The binder covers a small surface near the start of its target, a pentapeptide repeat-containing protein from Cyanobacteriota. That surface consists of one side of a helix and the loops beside it.

Target sequence: MNTKELLSRYMAGQRDFSNLNLMAVNLRNMNLPGINLSGANLTKANLTRTNLTRANLKGAILSGANLTETSFTRANLTNANLSGTNLEMANLSQASLSGATLPDGIDPGQRSKLVQSH

Starting minibinder, 65 residues: NIIWKIIAKKRKDFSKYVYKTLNKRDDGDTDSEEAKATMKFIFGASDVFQKEMGKLEKIAKKLDQ

A model of the two together, with the target as the first chain:
Amino acid sequence: MNTKELLSRYMAGQRDFSNLNLMAVNLRNMNLPGINLSGANLTKANLTRTNLTRANLKGAILSGANLTETSFTRANLTNANLSGTNLEMANLSQASLSGATLPDGIDPGQRSKLVQSH
Amino acid sequence: NIIWKIIAKKRKDFSKYVYKTLNKRDDGDTDSEEAKATMKFIFGASDVFQKEMGKLEKIAKKLDQ
């Protein structure tokens, strides 16, 4: 599923995009609150300035994704794979990170805060 | 009931319309003024569409009771 197809379905009211292969998808600047991406493959996706407030990303694969200015406010990232991401540049306010695989390059202060969210 | 079928068709038709609109331009550049204006227009249309579908959903739920 490409960017145009995803956005067109989301804007028509579809919220369930679980378990899809969205590798390298470009969602830059998209407004997608409440989207269900649980179990989705988002490897190397461009999520720059993407609004994923309250999104379900449980078990999602985000390896190598660009998270610059991404909002994960209140998002569920339980068991998500965030390795190789710039997670420190995302908004994780009230996000759930229990069991998530975290990137090694996280700011020590942010890493300590993220570990507590488990 | 028939209203749920109408809602499903309207969502499918709106999705096709959005997809066609996005396909008429290069969507790889979301920072251009043209791309920003297109996205603003489509998000606005989506908000109106979702409100209209919400009204139909209320009616369909009453008929299911």

The binder's two helices meet target residues K4, E5, L7, S8, M11 and A12, while its connecting loop and second helix reach the target loop running from R28 to N31. All structures and binding outcomes here are computed, and none has been measured. Each variant is built from and compared with the working design, meaning the best one so far.

## Variant 1: F43Y

In your view, is F43Y a gain or a loss for binding?

Prediction: Seemingly a gain. In the binder's second helix, F43 rests against target M11 and N31. Tyrosine preserves those contacts and adds a hydrogen bond to the backbone of N31. Its hydroxyl probably accounts for the benefit, giving the ring a polar attachment to the target loop. F43Y enters the working design.

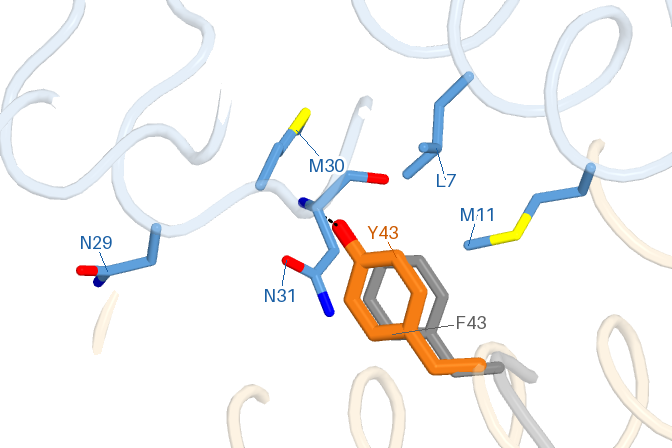
F43Y beside target L7, M11, N29, M30 and N31, with the old side chain gray, the new one orange and target residues blue. Each close-up shows one of several predicted models, with close polar atoms joined by dashes; some don't hold up in repeat predictions, and the text doesn't count them.

## Variant 2: V18D

Is V18D bad news for binding?

Prediction: Yes, binding suffers badly. V18, in the binder's first helix, lies against target S8 and M11. With aspartate, no reliable bound arrangement emerges. A likely cause is the cost of stripping water from a charged group to place it against methionine. V18 stays.

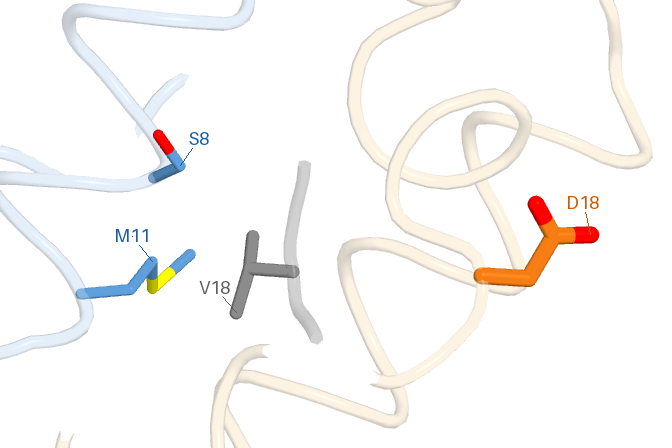
V18D laid onto the earlier design's pose, near target S8 and M11.

## Variant 3: N23Q

Should N23Q bind the target worse than the working design does?

Prediction: No, about the same. N23 in the binder's first helix forms a hydrogen bond with target K4, whereas the longer glutamine only grazes that lysine. The bond therefore seems to contribute little. The working design keeps N23.

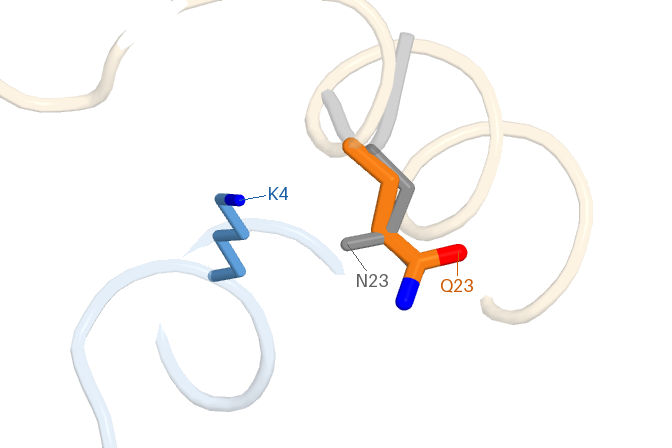
N23Q shown with target K4.

## Variant 4: I42V

Would I42V make a stronger or a weaker candidate for binding?

Prediction: Neither; it seems equivalent. I42 in the binder's second helix touches target M11. Valine, smaller by one carbon and similarly branched, still reaches it, so that carbon appears dispensable. The substitution is not carried forward.

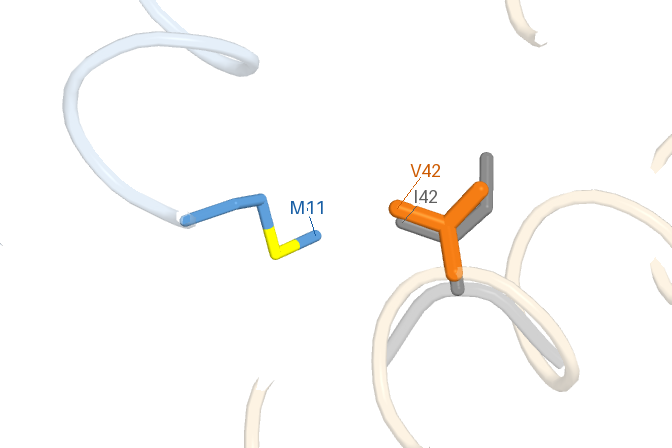
I42V next to target M11.

## Variant 5: R11M

Would you call R11M a gain or a loss for binding?

Prediction: Seemingly a wash. R11 in the binder's first helix donates a hydrogen bond to the backbone of target A12. Methionine gives this up and leans on target G13, while binder Q50 gains a hydrogen bond to target R15. These changes may offset one another. R11 is retained.

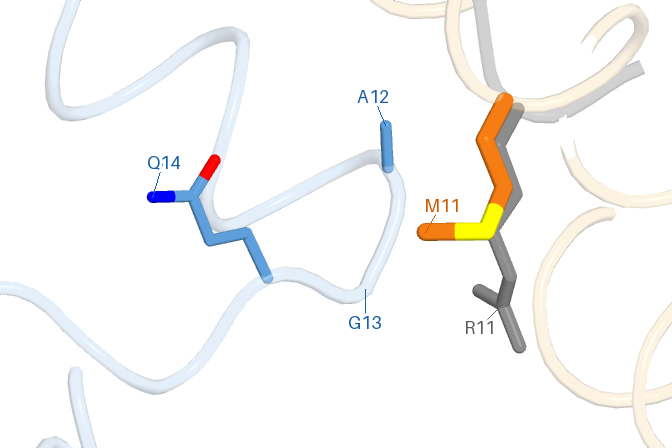
R11M with target A12, G13 and Q14.

## Variant 6: V18Q

Plainly put, does V18Q spell trouble for binding?

Prediction: Yes, serious trouble. Glutamine replaces the binder valine that fits against target S8 and M11, and the complex can no longer be modelled with confidence. Since glutamine is neutral, charge alone cannot explain both this result and V18D. The position seems to need a compact, nonpolar side chain, and valine remains.

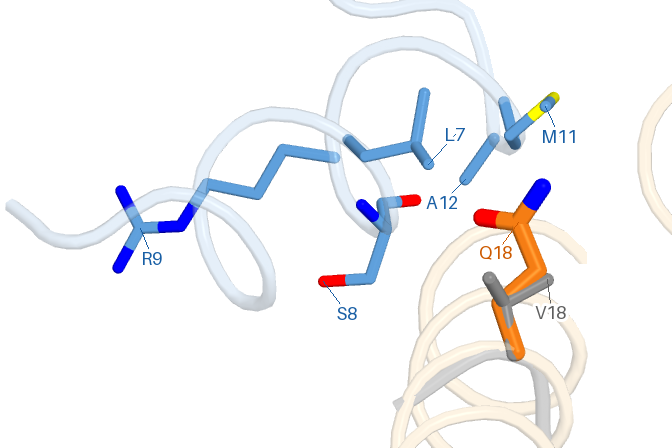
V18Q placed on the earlier design's pose, with target L7, S8, R9, M11 and A12.

## Variant 7: Y19L+R25L

Should we expect Y19L+R25L to bind worse than the working design?

Prediction: No, it should bind far better. In the binder's first helix, Y19 contacts target K4, E5 and S8, and the smaller leucine keeps K4 and E5. In the binder's loop, R25 has no lasting target contact, but L25 makes a hydrogen bond to K4 through its backbone. The backbone of binder L22 also gains a bond to K4, while binder N23 loses its own.

The end of the helix and the loop may now settle more comfortably around the lysine, whose amino group pairs well with backbone oxygens. Neither substitution is tested alone, so neither can claim the credit. Both are carried forward.

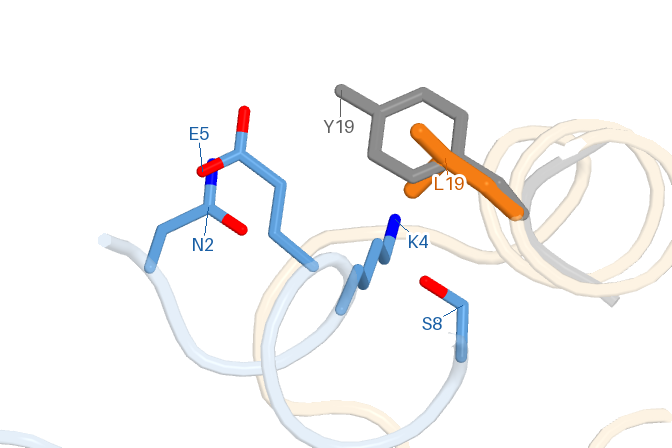
Y19L with target N2, K4, E5 and S8.

## Variant 8: Q50N

Is Q50N a stronger or a weaker candidate for binding?

Prediction: Stronger, it seems. Q50 in the binder's second helix forms a hydrogen bond to the backbone of target M11, and asparagine does the same. The shorter amide might sacrifice less freedom of movement in making that bond, though the contacts themselves show no reason for the gain. Q50N joins the working design.

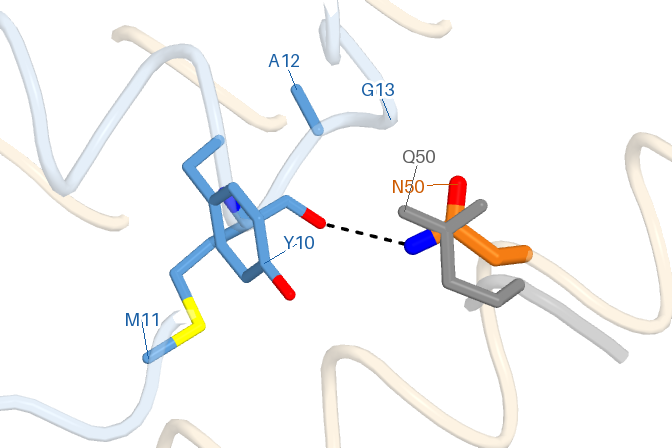
Q50N beside target Y10, M11, A12 and G13.

## Variant 9: F14D+S46A

Does F14D+S46A strike you as a gain or a loss for binding?

Prediction: Seemingly a large loss. F14 in the binder's first helix covers target M11 and A12, while S46 in the second touches M11 and bonds to its backbone. The variant has no dependable placement on the target. Aspartate brings charge to a nonpolar patch, and alanine removes a hydrogen-bonding hydroxyl. Either or both could be responsible, and neither is kept.

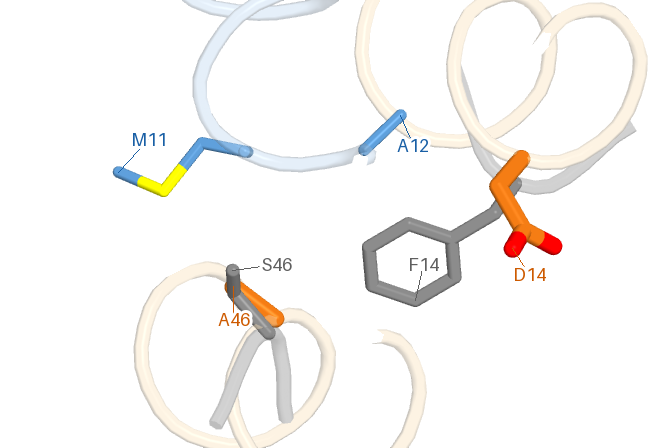
F14D+S46A with target M11 and A12.

## Variant 10: F49L

Is F49L bad news at this interface?

Prediction: Yes, binding suffers. F49 in the binder's second helix sits against target A12. Leucine still touches A12, and binder R11 now presses against it too, so no vanished contact explains the decline. Perhaps a broad ring covers the small alanine better than a branched chain can. F49 stays.

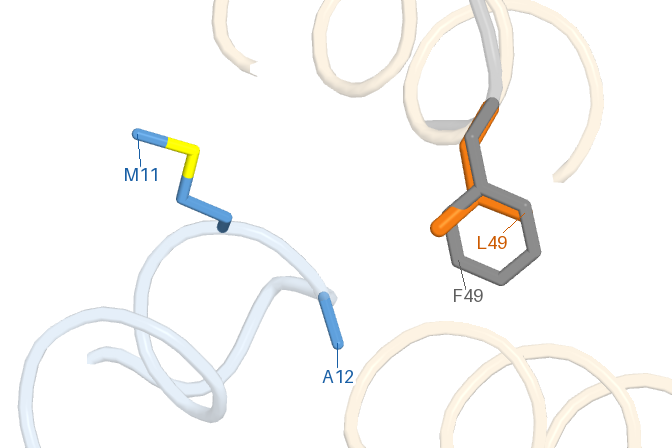
F49L near target M11 and A12.

## Variant 11: L22E

Compared with the working design, should L22E bind worse?

Prediction: Yes, worse. L22 in the binder's first helix lies against target K4 and L7, with its backbone bonded to K4. Glutamate retains all of this. Although an acid might seem a natural partner for lysine, the penalty for putting charge beside the nonpolar L7 may outweigh any attraction. Leucine is retained.

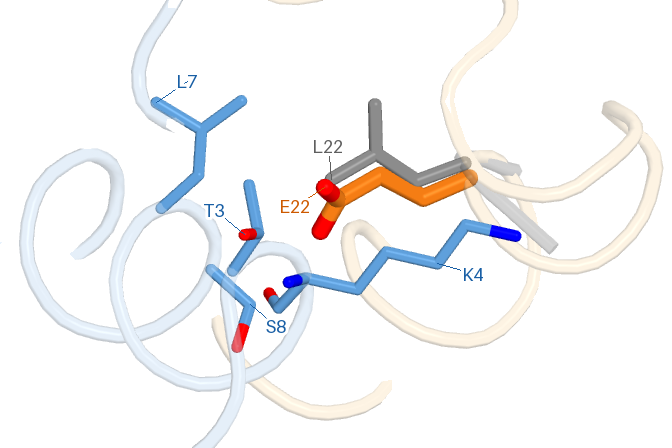
L22E with target T3, K4, L7 and S8.

## Variant 12: F49R

Would F49R give a stronger or a weaker binder?

Prediction: Much weaker, it seems. Unlike phenylalanine, arginine holds no stable contact with target A12. The binder's other helix is affected too: R11 and S15 lose their hydrogen bonds to the backbones of target A12 and S8, respectively. Together with F49L, this suggests that the ring helps seat the binder on the target helix. F49 again stays.

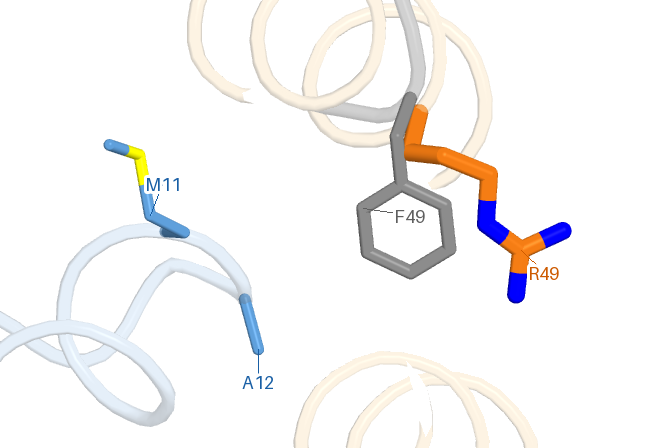
F49R alongside target M11 and A12.

## Variant 13: T30Q

What would you say of T30Q: a gain or a loss for binding?

Prediction: Seemingly neither. T30 in the binder's loop touches target N29 and forms a hydrogen bond with it. Glutamine does so too, and also reaches target R28 and bonds to its backbone. Meanwhile, binder D31 loses its hydrogen bond to N29, which may cancel the benefit. The working design keeps T30.

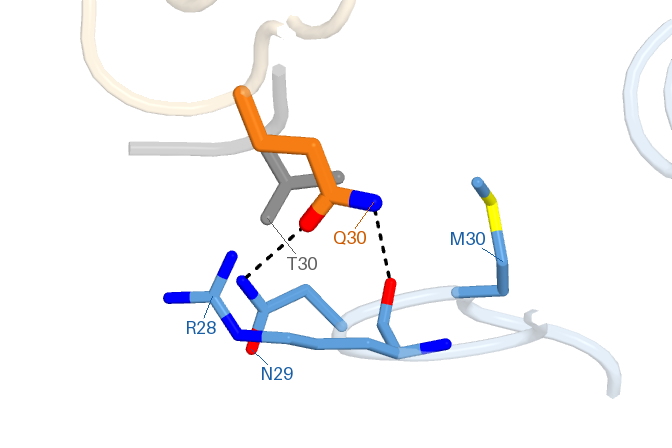
T30Q beside target R28, N29 and M30.

## Variant 14: D26A

Frankly, is D26A bad news for binding?

Prediction: No, the news is neutral. D26 in the binder's loop only brushes target K4, as does alanine. Being near a lysine does not guarantee a useful salt bridge, and this charge appears to add little. The substitution is not adopted.

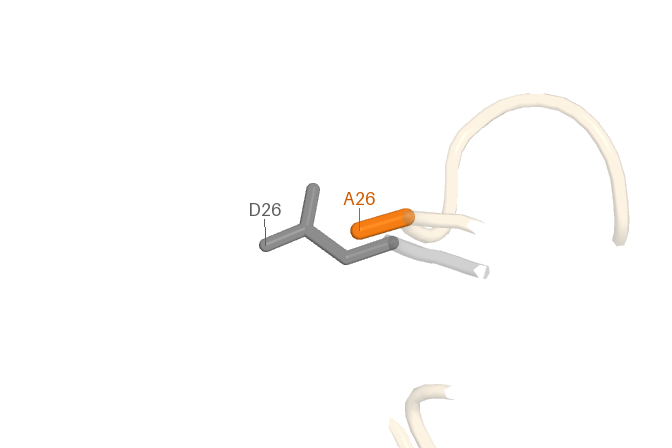
D26A, with no target residue close enough to be drawn.

## Variant 15: L22Y

Would you expect L22Y to bind worse than the working design?

Prediction: Yes, far worse. Tyrosine still meets target K4 and L7, but the backbones of binder residues 22 and 25 both lose their hydrogen bonds to K4, and binder N23 regains its earlier one. The bulky ring probably disturbs the fit around the lysine. Alongside L22E, this suggests that both size and polarity matter here. L22 remains.

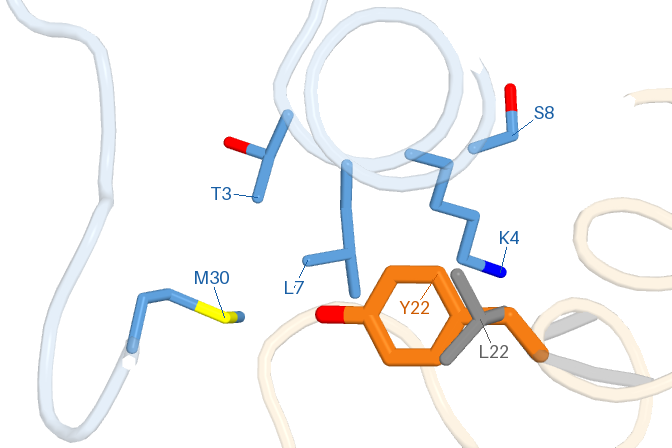
L22Y among target T3, K4, L7, S8 and M30.

## Variant 16: R11W

Does R11W make the candidate stronger or weaker at binding?

Prediction: Far weaker, it seems. Tryptophan rests on target A12 in place of arginine's hydrogen bond to that backbone, and binder S15 loses its bonds to the side chain and backbone of target S8. Since methionine is tolerated in an earlier working design, the ring's bulk is a likelier cause than the loss of arginine itself. R11 stays.

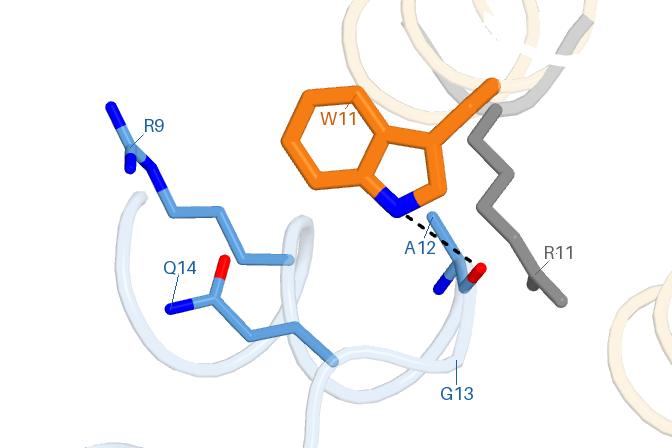
R11W with target R9, A12, G13 and Q14.

## Variant 17: I42L

In your judgment, is I42L a gain or a loss for binding?

Prediction: Seemingly a gain. Isoleucine and leucine at binder position 42 both contact target M11, so the partners alone do not explain it. Leucine branches farther from the backbone than isoleucine or the equivalent-seeming valine, which may fit the methionine better and generally favors a helix. I42L is carried forward.

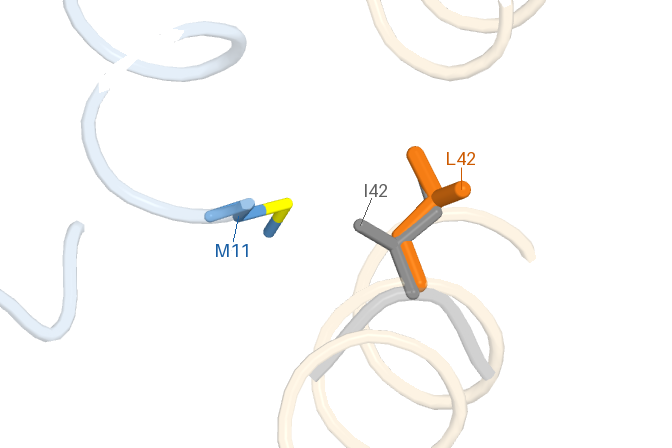
I42L next to target M11.

## Variant 18: K5P

Does K5P mean trouble for binding?

Prediction: No, it makes little difference. Neither lysine nor proline at this early position in the binder's first helix has a persistent target contact. Proline often disrupts helices, but may be tolerated so close to the start of the chain. The working design keeps K5.

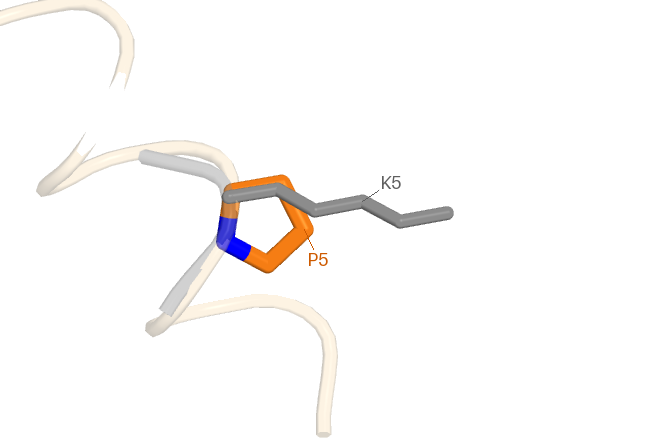
K5P, with no target residue near enough to appear.

## The resulting design

The best design overall carries Y19L+R25L+I42L+F43Y+Q50N. It is predicted to bind far better than the starting design, with a confidently modelled interface.

Final sequence: NIIWKIIAKKRKDFSKYVLKTLNKLDDGDTDSEEAKATMKFLYGASDVFNKEMGKLEKIAKKLDQ

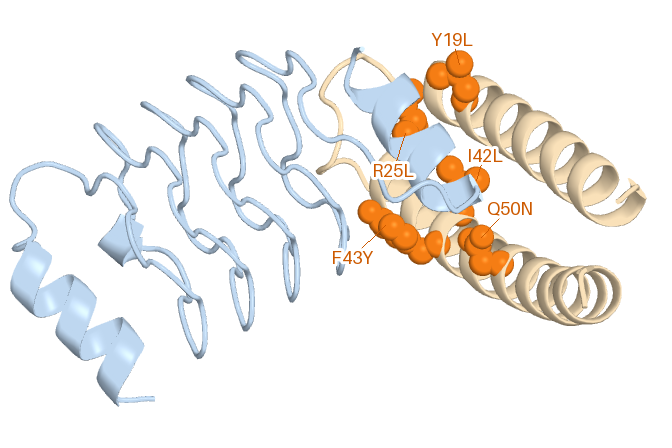
The whole final complex, with the target pale blue, the binder pale orange and side chains that differ from the start as orange spheres.

## What this target wants from a binder

The predictions favor nonpolar cover over target M11 and A12, supplied by binder F14, a compact V18, leucine at 42 and an aromatic ring at 49. Around that patch, they favor hydrogen bonds to the target backbone: binder S15 to S8, S46 and the short amide N50 to M11, and Y43 to N31.

At target K4, the favored arrangement has binder L19 and L25, tested only as a pair, along with L22. The backbones of L22 and L25 bond to the lysine. Binder D27 and D31 form modelled salt bridges with target K4 and R28, respectively, though no variant tests their worth. The substitutions tried at binder positions 5, 23, 26 and 30 change little.

The predictions argue against polar side chains at binder position 18, charge at 22 or 49, leucine in place of the ring at 49, the F14D+S46A pair, and bulky rings at 11 or 22.